An aspartate juts from a helix of the addiction module toxin RelE from Planctomycetota, its negative charge right beside a stretch of greasy surface. It belonged to the site where a nanobody was modified round by round, each variant being compared with the best design so far, the baseline. Every structure and binding outcome here came from computer prediction rather than measurement.

The target, possibly one domain of the protein: MAYRVEIDRQALKVMAGLPNKIQRQIAERIDSLADDPFPPDAEQIKGQVDIRRIRSGDYRIAYTIRKNILCVLVLRIGDRKDFYRYFDR

The starting nanobody: EVQLVESGGGLVQAGGSLRLSCAASGFPFKFLAMYWYRQAPGKEREWVAAISLAGKTYYADSVKGRFTISRDNSKNTVYLQMNSLKPEDTAVYYCNVGGIWDDNGPTDYWGQGTQVTVSS

This is the structural model for those sequences.
């Protein structure tokens, strides 16, 4: 495993409230970050230098990468509509 | 509150097998990667194995082919099957879930450990 994955408590709460199928899809996307945190569909969030975003269906996963300690931190998980409100404020 | 409780350690002859268990509570177990570490006396704690939230497994080179990590999300438990044990595997084995972040930063949670002793 190339990267250790850490998760924000609020992201865990959002994930726990999702239907089981969506939870599994998001879990698989997060697992892929541990192997390669730079997938081709990752985008930098506007105005947030170190925060990237990937997609899982209608959901978005925001994360940061700490290369020096090989760690990925999942910051937020949300529906595309609610997800960007957190960062625009 | 987060709790991790390891069990299954003991004394075993070289070449033998042990199965460690780590019972977890107080967090949404199925959404987090779980780790096994070990620490021999006078040495730094070293990583042994990991299992991701989707079930991918990873091993340190020193244990590849001999140890198997697995998880049972219905029981909130992670396992370490240790085969072909060597005296060099003697250590306290720790279960870990790491990096749950809140307003105060990350918190790593560790069990109290279970002793594995491999005699020659």
């Amino acid at each position: 495993m190339a990267y250790r994955v850490e998760i924000d408590r609020q992201a865990l709460k959002v994930m726990a409230g999702l239907p089981n199928k969506i939870q599994r899809q998001i879990a698989e996307r997060i697992d892929s970050l541990a192997d390669d945190p730079f997938p081709p569909d990752a985008e930098q969030i506007k105005g947030q230098v170190d925060i990237r975003r990937i997609r899982s269906g209608d959901y978005r996963i925001a994360y940061t990468i700490r290369k020096n300690i090989l760690c990925v931190l999942v910051l937020r998980i949300g529906d595309r509509k609610d997800f960007y409100r957190y960062f625009d404020r | 509150e987060v709790q991790l409780v390891e069990s299954g350690g003991g004394l075993v002859q070289a070449g033998g097998s042990l199965r460690l268990s780590c019972a977890a509570s107080g967090f949404p177990f199925k959404f987090l990667a779980m780790y096994w570490y070990r620490q021999a006396p006078g040495k730094e704690r070293e990583w042994v194995a990991a299992i991701s939230l989707a079930g991918k497994t990873y091993y340190a080179d020193s244990v590849k082919g001999r140890f198997t990590i697995s998880r049972d999300n219905s029981k909130n438990t992670v396992y370490l099957q240790m085969n072909s044990l060597k005296p060099e595997d003697t250590a306290v084995y720790y279960c870990n879930v790491g990096g749950i972040w809140d307003d105060n930063g990350p918190t790593d949670y560790w069990g109290q450990g279970t002793q594995v002793t491999v005699s020659s």

Residues are numbered sequentially along each chain, not by an antibody scheme. In the starting model, the binder's CDR2 loop gathered around that aspartate, target D31. CDR1 covered target I7, L12, M15 and A16, while CDR3 ran alongside the target strand spanning R4 to D8. All mutations were made in the binder.

Round 1, G98W/G99Y, was worth a look because it severely impaired predicted binding. Binder G98 had only grazed target R4 and V5, while G99 had formed a main-chain hydrogen bond with target I7. With both replaced, the nanobody could not be placed reliably. Glycine lets a chain bend sharply and approach another closely, so the aromatic rings may have crowded CDR3 off the strand.

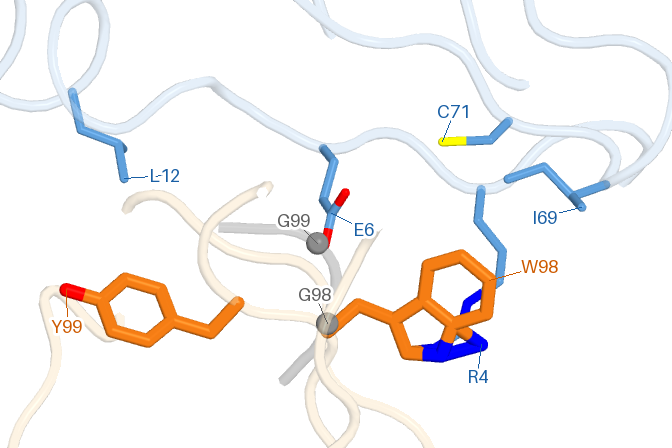
G98W/G99Y near target R4, E6 and L12, with old side chains in gray, new ones in orange and target residues in blue. In every panel, a dashed line is a polar contact in that particular model; a bond that most other predictions lack is treated as absent in the text.

In round 2, it seemed that K30G/L32H left predicted affinity far lower. Binder K30 had hydrogen-bonded to target Q23, and L32 had rested against I7 and L12. No trustworthy arrangement emerged for the variant. Glycine has no side chain to reach Q23, and histidine is polar for such an oily patch, so either mutation could have been responsible.

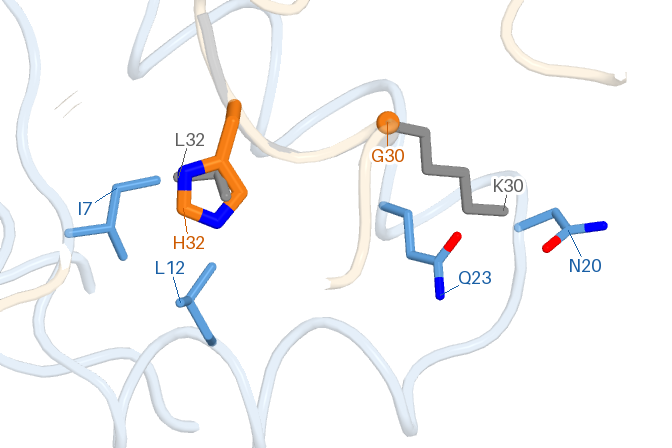
K30G/L32H with target I7, L12, N20 and Q23.

The effect of L32Y/I100F on modelled binding in round 3 was strongly negative. The binder's L32 had lain against target I7 and L12, and its I100 against R9, but the variant's position was too uncertain to read contacts from. Both replacements were largely hydrophobic, so the trouble may have been fitting a broad, rigid ring at one or both positions.

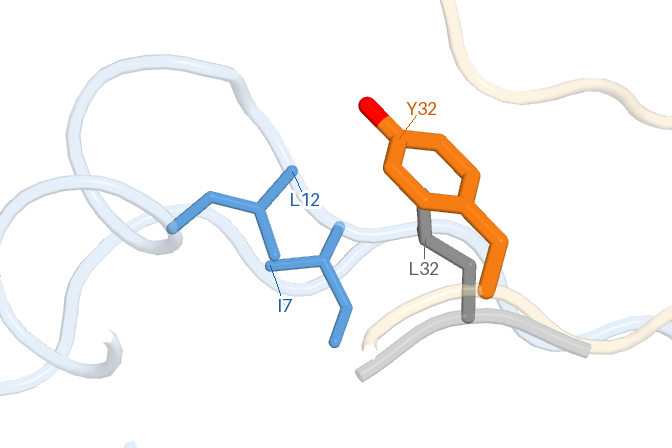
L32Y beside target I7 and L12.

When A54V/P106L was applied in round 4, predicted binding stayed about flat. Binder V54 touched target A27 as well as E28 and D31, but lacked alanine's backbone hydrogen bond to D31. L106 leaned on target E6, which proline had only brushed, and binder D102 gained a salt bridge to R9. The gains and the loss may have cancelled, and the baseline was kept.

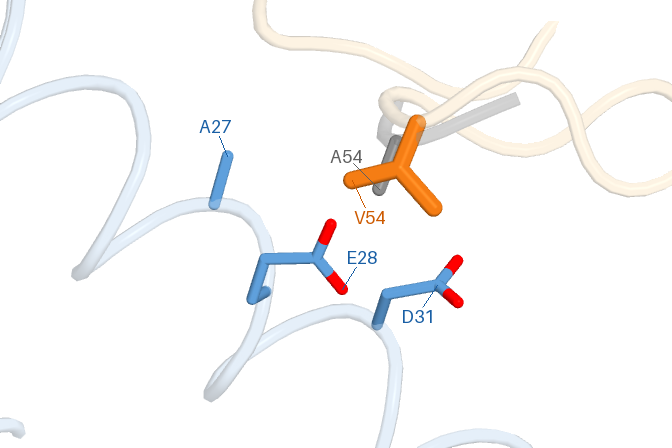
A54V with target A27, E28 and D31.

Basically, G98K in round 5 pushed predicted binding steeply downward. Where glycine had skimmed target R4 and V5, lysine left the complex without a dependable model. Repulsion from R4 was possible, but the uncharged tryptophan had also been part of a large loss, so a shortage of room was the simpler inference.

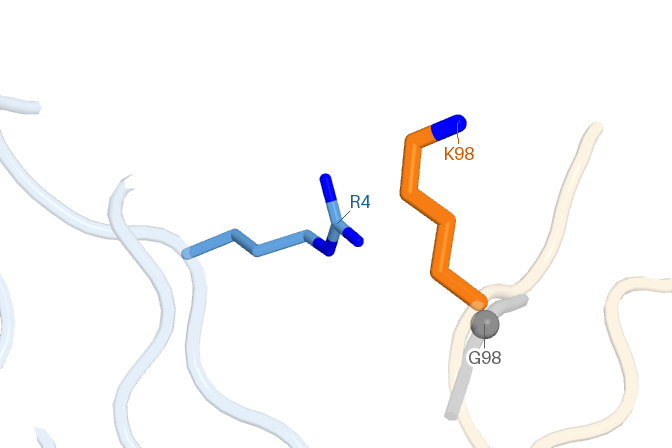
G98K next to target R4.

N96Y made round 6 worth a look because it hardly moved predicted binding. Tyrosine hydrogen-bonded to target R4, just as asparagine had. Elsewhere, binder Y109 gained a hydrogen bond to target R9, while Y35 lost its contact with R4 and Y58 its bond to D35. Position 96 apparently tolerated a larger polar partner for the arginine, but the mutation was not adopted.

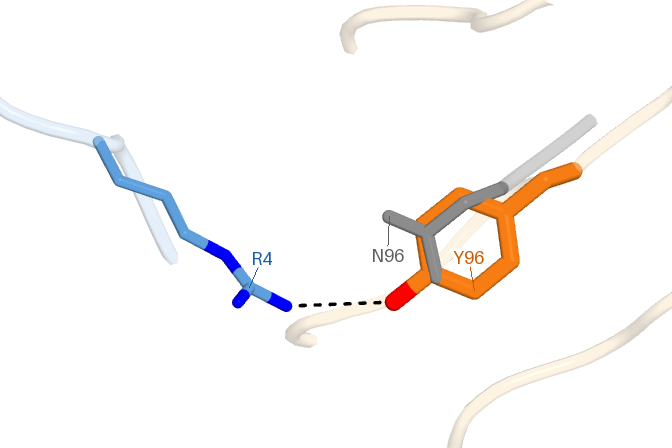
N96Y and target R4.

It seemed that round 7's L53R/Y58V left expected affinity much lower. Binder L53 had nestled against target A27, I30 and D31, its backbone bonded to D31, and Y58 had hydrogen-bonded to D35. The variant found no convincing placement. A charge in a partly nonpolar spot and the loss of the tyrosine hydroxyl were both plausible causes.

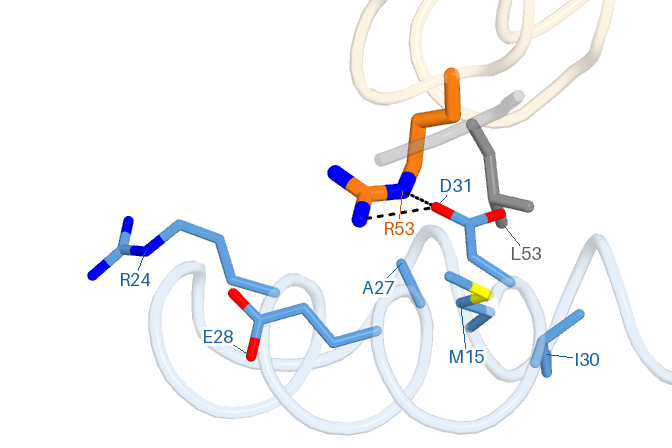
L53R among target M15, A27, E28, I30 and D31.

In round 8, the effect of I100S on predicted binding was strongly positive. Isoleucine had leaned on target R9, whereas serine settled against E6 and hydrogen-bonded to it through both hydroxyl and backbone. Binder Y37 gained a hydrogen bond to target R4, W47 reached M1 and W101 reached L12, although L32 let go of I7 and L12. A small polar residue probably let CDR3 seat more comfortably along the strand. I100S entered the baseline.

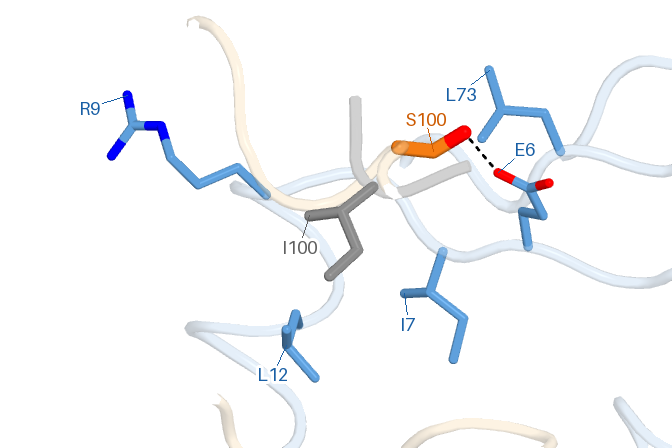
I100S with target E6, I7, R9, L12 and L73.

With P28R/Y58R applied in round 9, computed binding went down. Binder P28 had touched target L12, but R28 found no lasting partner. R58 formed salt bridges with target D31 and D35, replacing tyrosine's hydrogen bond to D35 and its packing against M1 and D35. Binder A54 also lost its backbone bond to D31. Matching charges apparently did not make up for what the pair gave away.

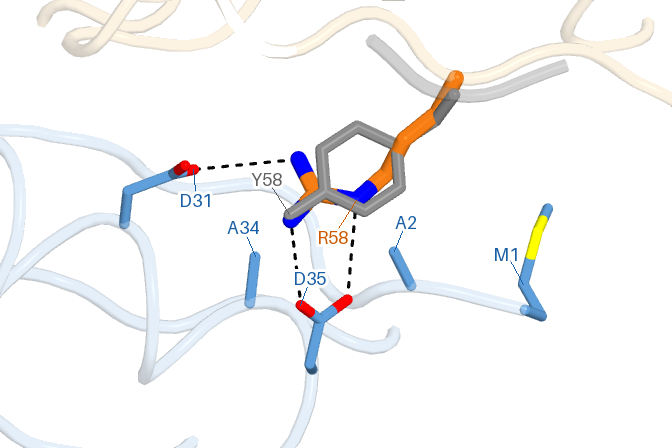
Y58R with target M1, D31, A34 and D35.

Basically, round 10's A50F/A54N pushed modelled binding downward. Binder F50 met target A2 where alanine had met M1, and binder Y35, W47 and Y58 all lost touch with M1. N54 kept the backbone bond to target D31 and the contact with A27, but no longer packed against E28 or D31. The ring may have displaced the target's N-terminus, or asparagine may have covered the helix less well.

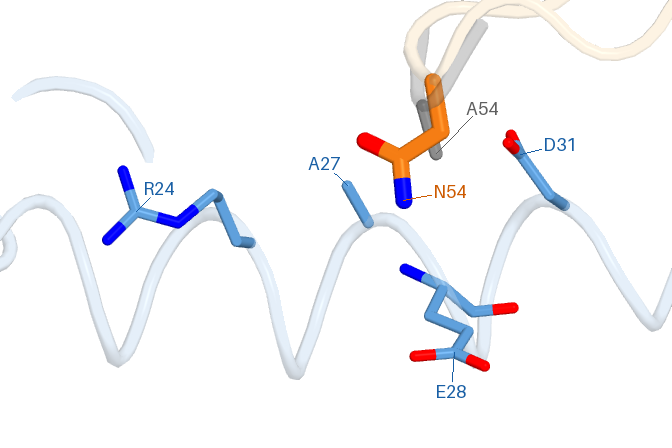
A54N beside target R24, A27, E28 and D31.

Round 11, S52D, was worth a look because it badly impaired predicted binding. Binder S52 had sat against target D31 and hydrogen-bonded to it, and without it the nanobody had no reliable position. The likely reason was simple: a hydroxyl can donate a hydrogen bond to a carboxylate, whereas a second carboxylate normally repels it.

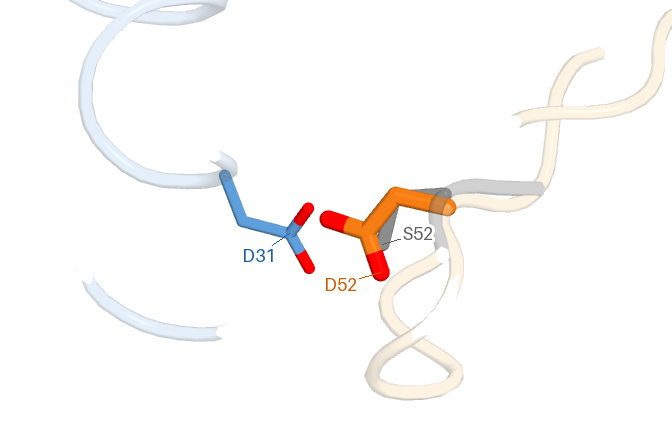
S52D near target D31, with the variant laid onto the earlier design's pose.

It seemed that Y35L, in round 12, left predicted affinity far lower. Binder Y35 had lain against target M1 and R4, and the leucine variant yielded no credible complex. Tyrosine offers a flat face for an arginine to rest on and a hydroxyl at its tip, and leucine's shorter, purely greasy side chain presumably could not stand in.

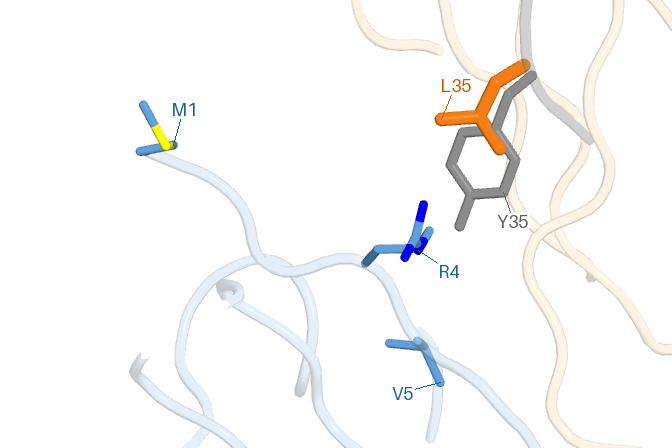
Y35L with target M1, R4 and V5.

The effect of L53N on computed binding in round 13 was sharply negative. Binder L53 had pressed against target A27, but asparagine only skimmed A27 and D31. The nanobody shifted, and although its L32 regained target I7 and L12, its A54 stopped packing against A27, E28 and D31. This suggested that CDR2 relied on a nonpolar side chain at 53 to stay seated on the helix.

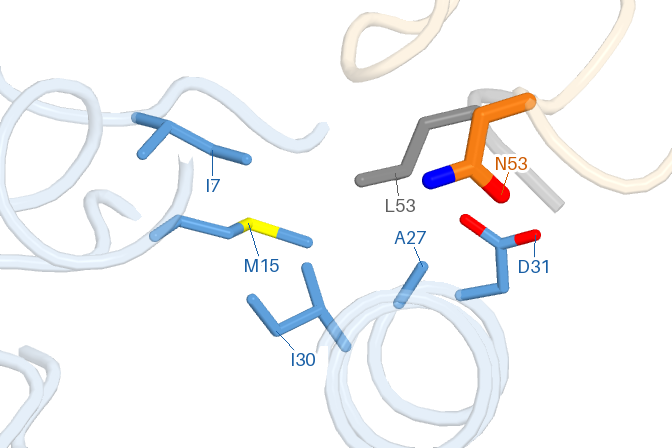
L53N with target I7, M15, A27, I30 and D31.

When L53R/G99Q was applied in round 14, predicted binding went far down. Binder R53 kept leucine's contact with target A27 and added a salt bridge to D31. Q99 reached target L12, where glycine had only brushed E6. Meanwhile, binder F31 lost L12, and Y35 and W47 lost M1. The new contacts alone did not explain the drop, though burying arginine or giving up a flexible glycine could have been costly.

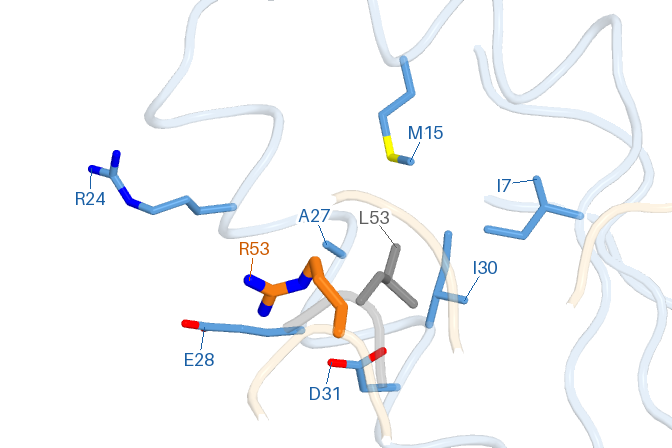
L53R near target M15, A27, I30 and D31.

Basically, S100L in round 15 pushed expected binding a long way downward. Leucine gave up serine's hydrogen bonds to target E6 and leaned on R9, just as the original isoleucine had. Binder W101 traded its main-chain bond with target I7 for one with R9 and lost L12. Both larger hydrophobic residues had now trailed serine in direct comparisons, strengthening the case for something small and polar.

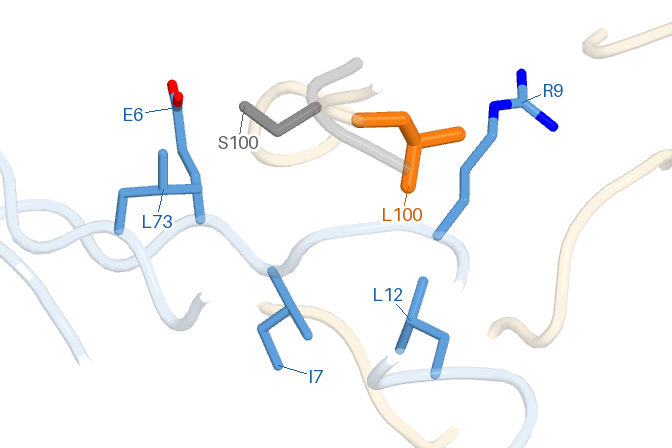
S100L with target E6, I7, R9, L12 and L73.

A33W/L53I made round 16 worth a look because it improved predicted binding. Binder A33 had scarcely reached target V5, but tryptophan spread across V5, D31 and A34 and hydrogen-bonded to D31. I53 extended leucine's contact with A27 to I30 and D31, with a backbone bond to D31. Binder L32 regained target I7 and L12, and Y35 bonded to the backbone of V5, while Y35 and W47 lost M1. The pair probably filled the space between strand and helix better, though neither mutation was tested alone. Both joined the baseline.

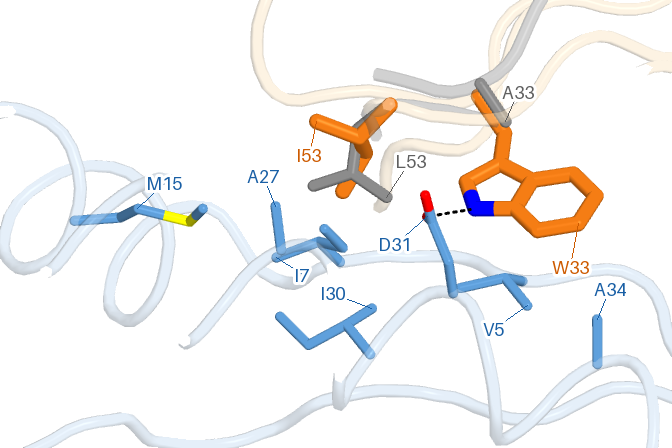
A33W/L53I with target V5, I7, A27, I30, D31 and A34.

In round 17, it seemed that I53Y/G98L left modelled affinity much lower. Binder Y53 kept target A27 and hydrogen-bonded to Q23, but abandoned I30 and D31. L98 touched target R4 and E6, at the price of the main-chain bond that glycine had by then formed with I7. Binder A54 lost its bond to D31 too. Either larger residue may have pried its loop out of place.

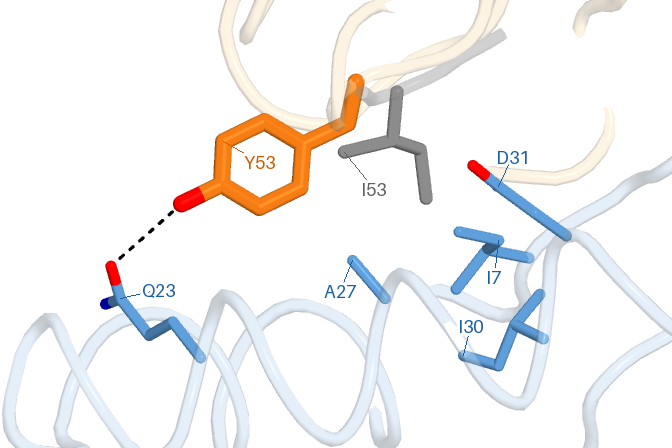
I53Y with target I7, Q23, A27, I30 and D31.

The effect of round 18's Y35V on predicted binding was heavily negative. Binder Y35 had supported target R4 and hydrogen-bonded to the backbone of V5, while valine made no persistent contact. The nanobody moved, and its Y37, N96 and V97 all lost their hydrogen bonds to R4. Together with the leucine result, this suggested that the tyrosine helped hold the whole network around the arginine.

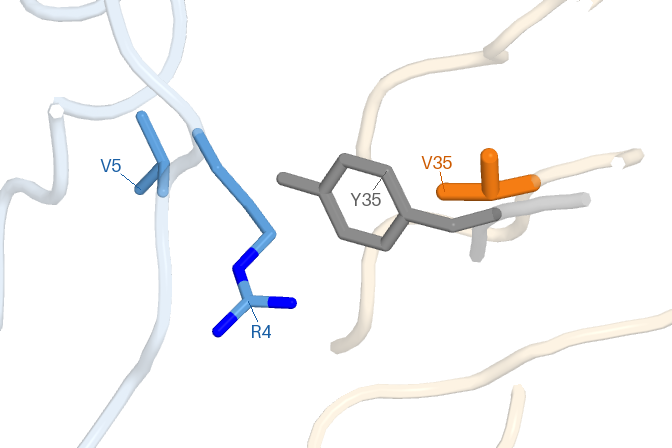
Y35V beside target R4 and V5.

With A54L/G105E applied in round 19, predicted binding went up. Binder L54 kept alanine's backbone bond to target D31 and added packing against A27 and E28, whereas valine had earlier lost that bond. Neither glycine nor glutamate at 105 held any contact with the target. Leucine offered the more visible explanation, but an indirect contribution from E105 could not be excluded. Both were carried forward.

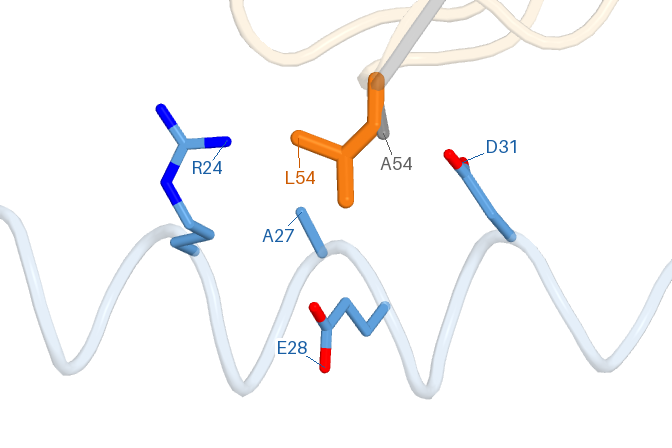
A54L with target R24, A27, E28 and D31.

That made A33W/L53I/A54L/I100S/G105E the best design overall, with a confidently modelled interface and predicted binding far better than at the start.

The final nanobody: EVQLVESGGGLVQAGGSLRLSCAASGFPFKFLWMYWYRQAPGKEREWVAAISILGKTYYADSVKGRFTISRDNSKNTVYLQMNSLKPEDTAVYYCNVGGSWDDNEPTDYWGQGTQVTVSS

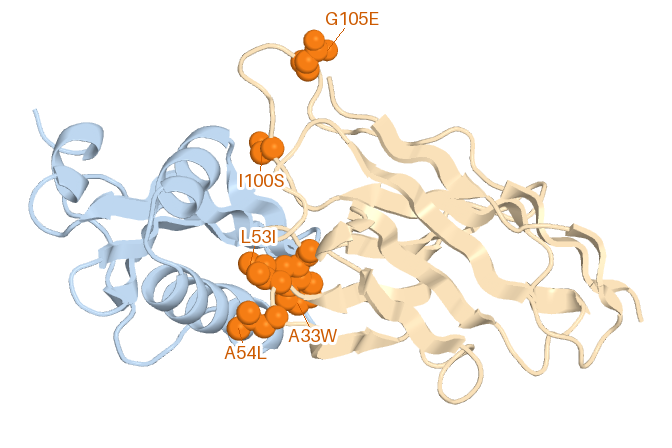
The whole final complex, with the target pale blue, the binder pale orange and side chains that differ from the start as orange spheres.

On the target's helix, the predictions favored surrounding D31 with neutral hydrogen-bond donors: binder S52, W33 and the backbone at 53 and 54. Aliphatic side chains, I53 and L54, covered the surface around target A27, while binder K56 and Y58 met D35. Nearby, binder P28, F31 and L32 supplied nonpolar cover for target I7, L12, M15 and A16.

Along the strand, they favored tyrosine at binder 35, with Y37, N96 and the backbone of V97 bonding to target R4. CDR3 did best with glycines at 98 and 99 and a small serine at 100. In the final model, G98 and S100 paired main chain to main chain with the target, so serine's size may have mattered as much as its earlier bonds to E6.

The predictions argued against an acid at binder 52, an aliphatic residue at 35, asparagine at 53 and bulk at 98 or 100. Variants with arginine at 53 or 58, or a ring at 32 or 53, also fared worse, though always alongside another mutation. What this target appeared to reward was a close fit that kept the hydrogen bonds to D31 and the strand intact.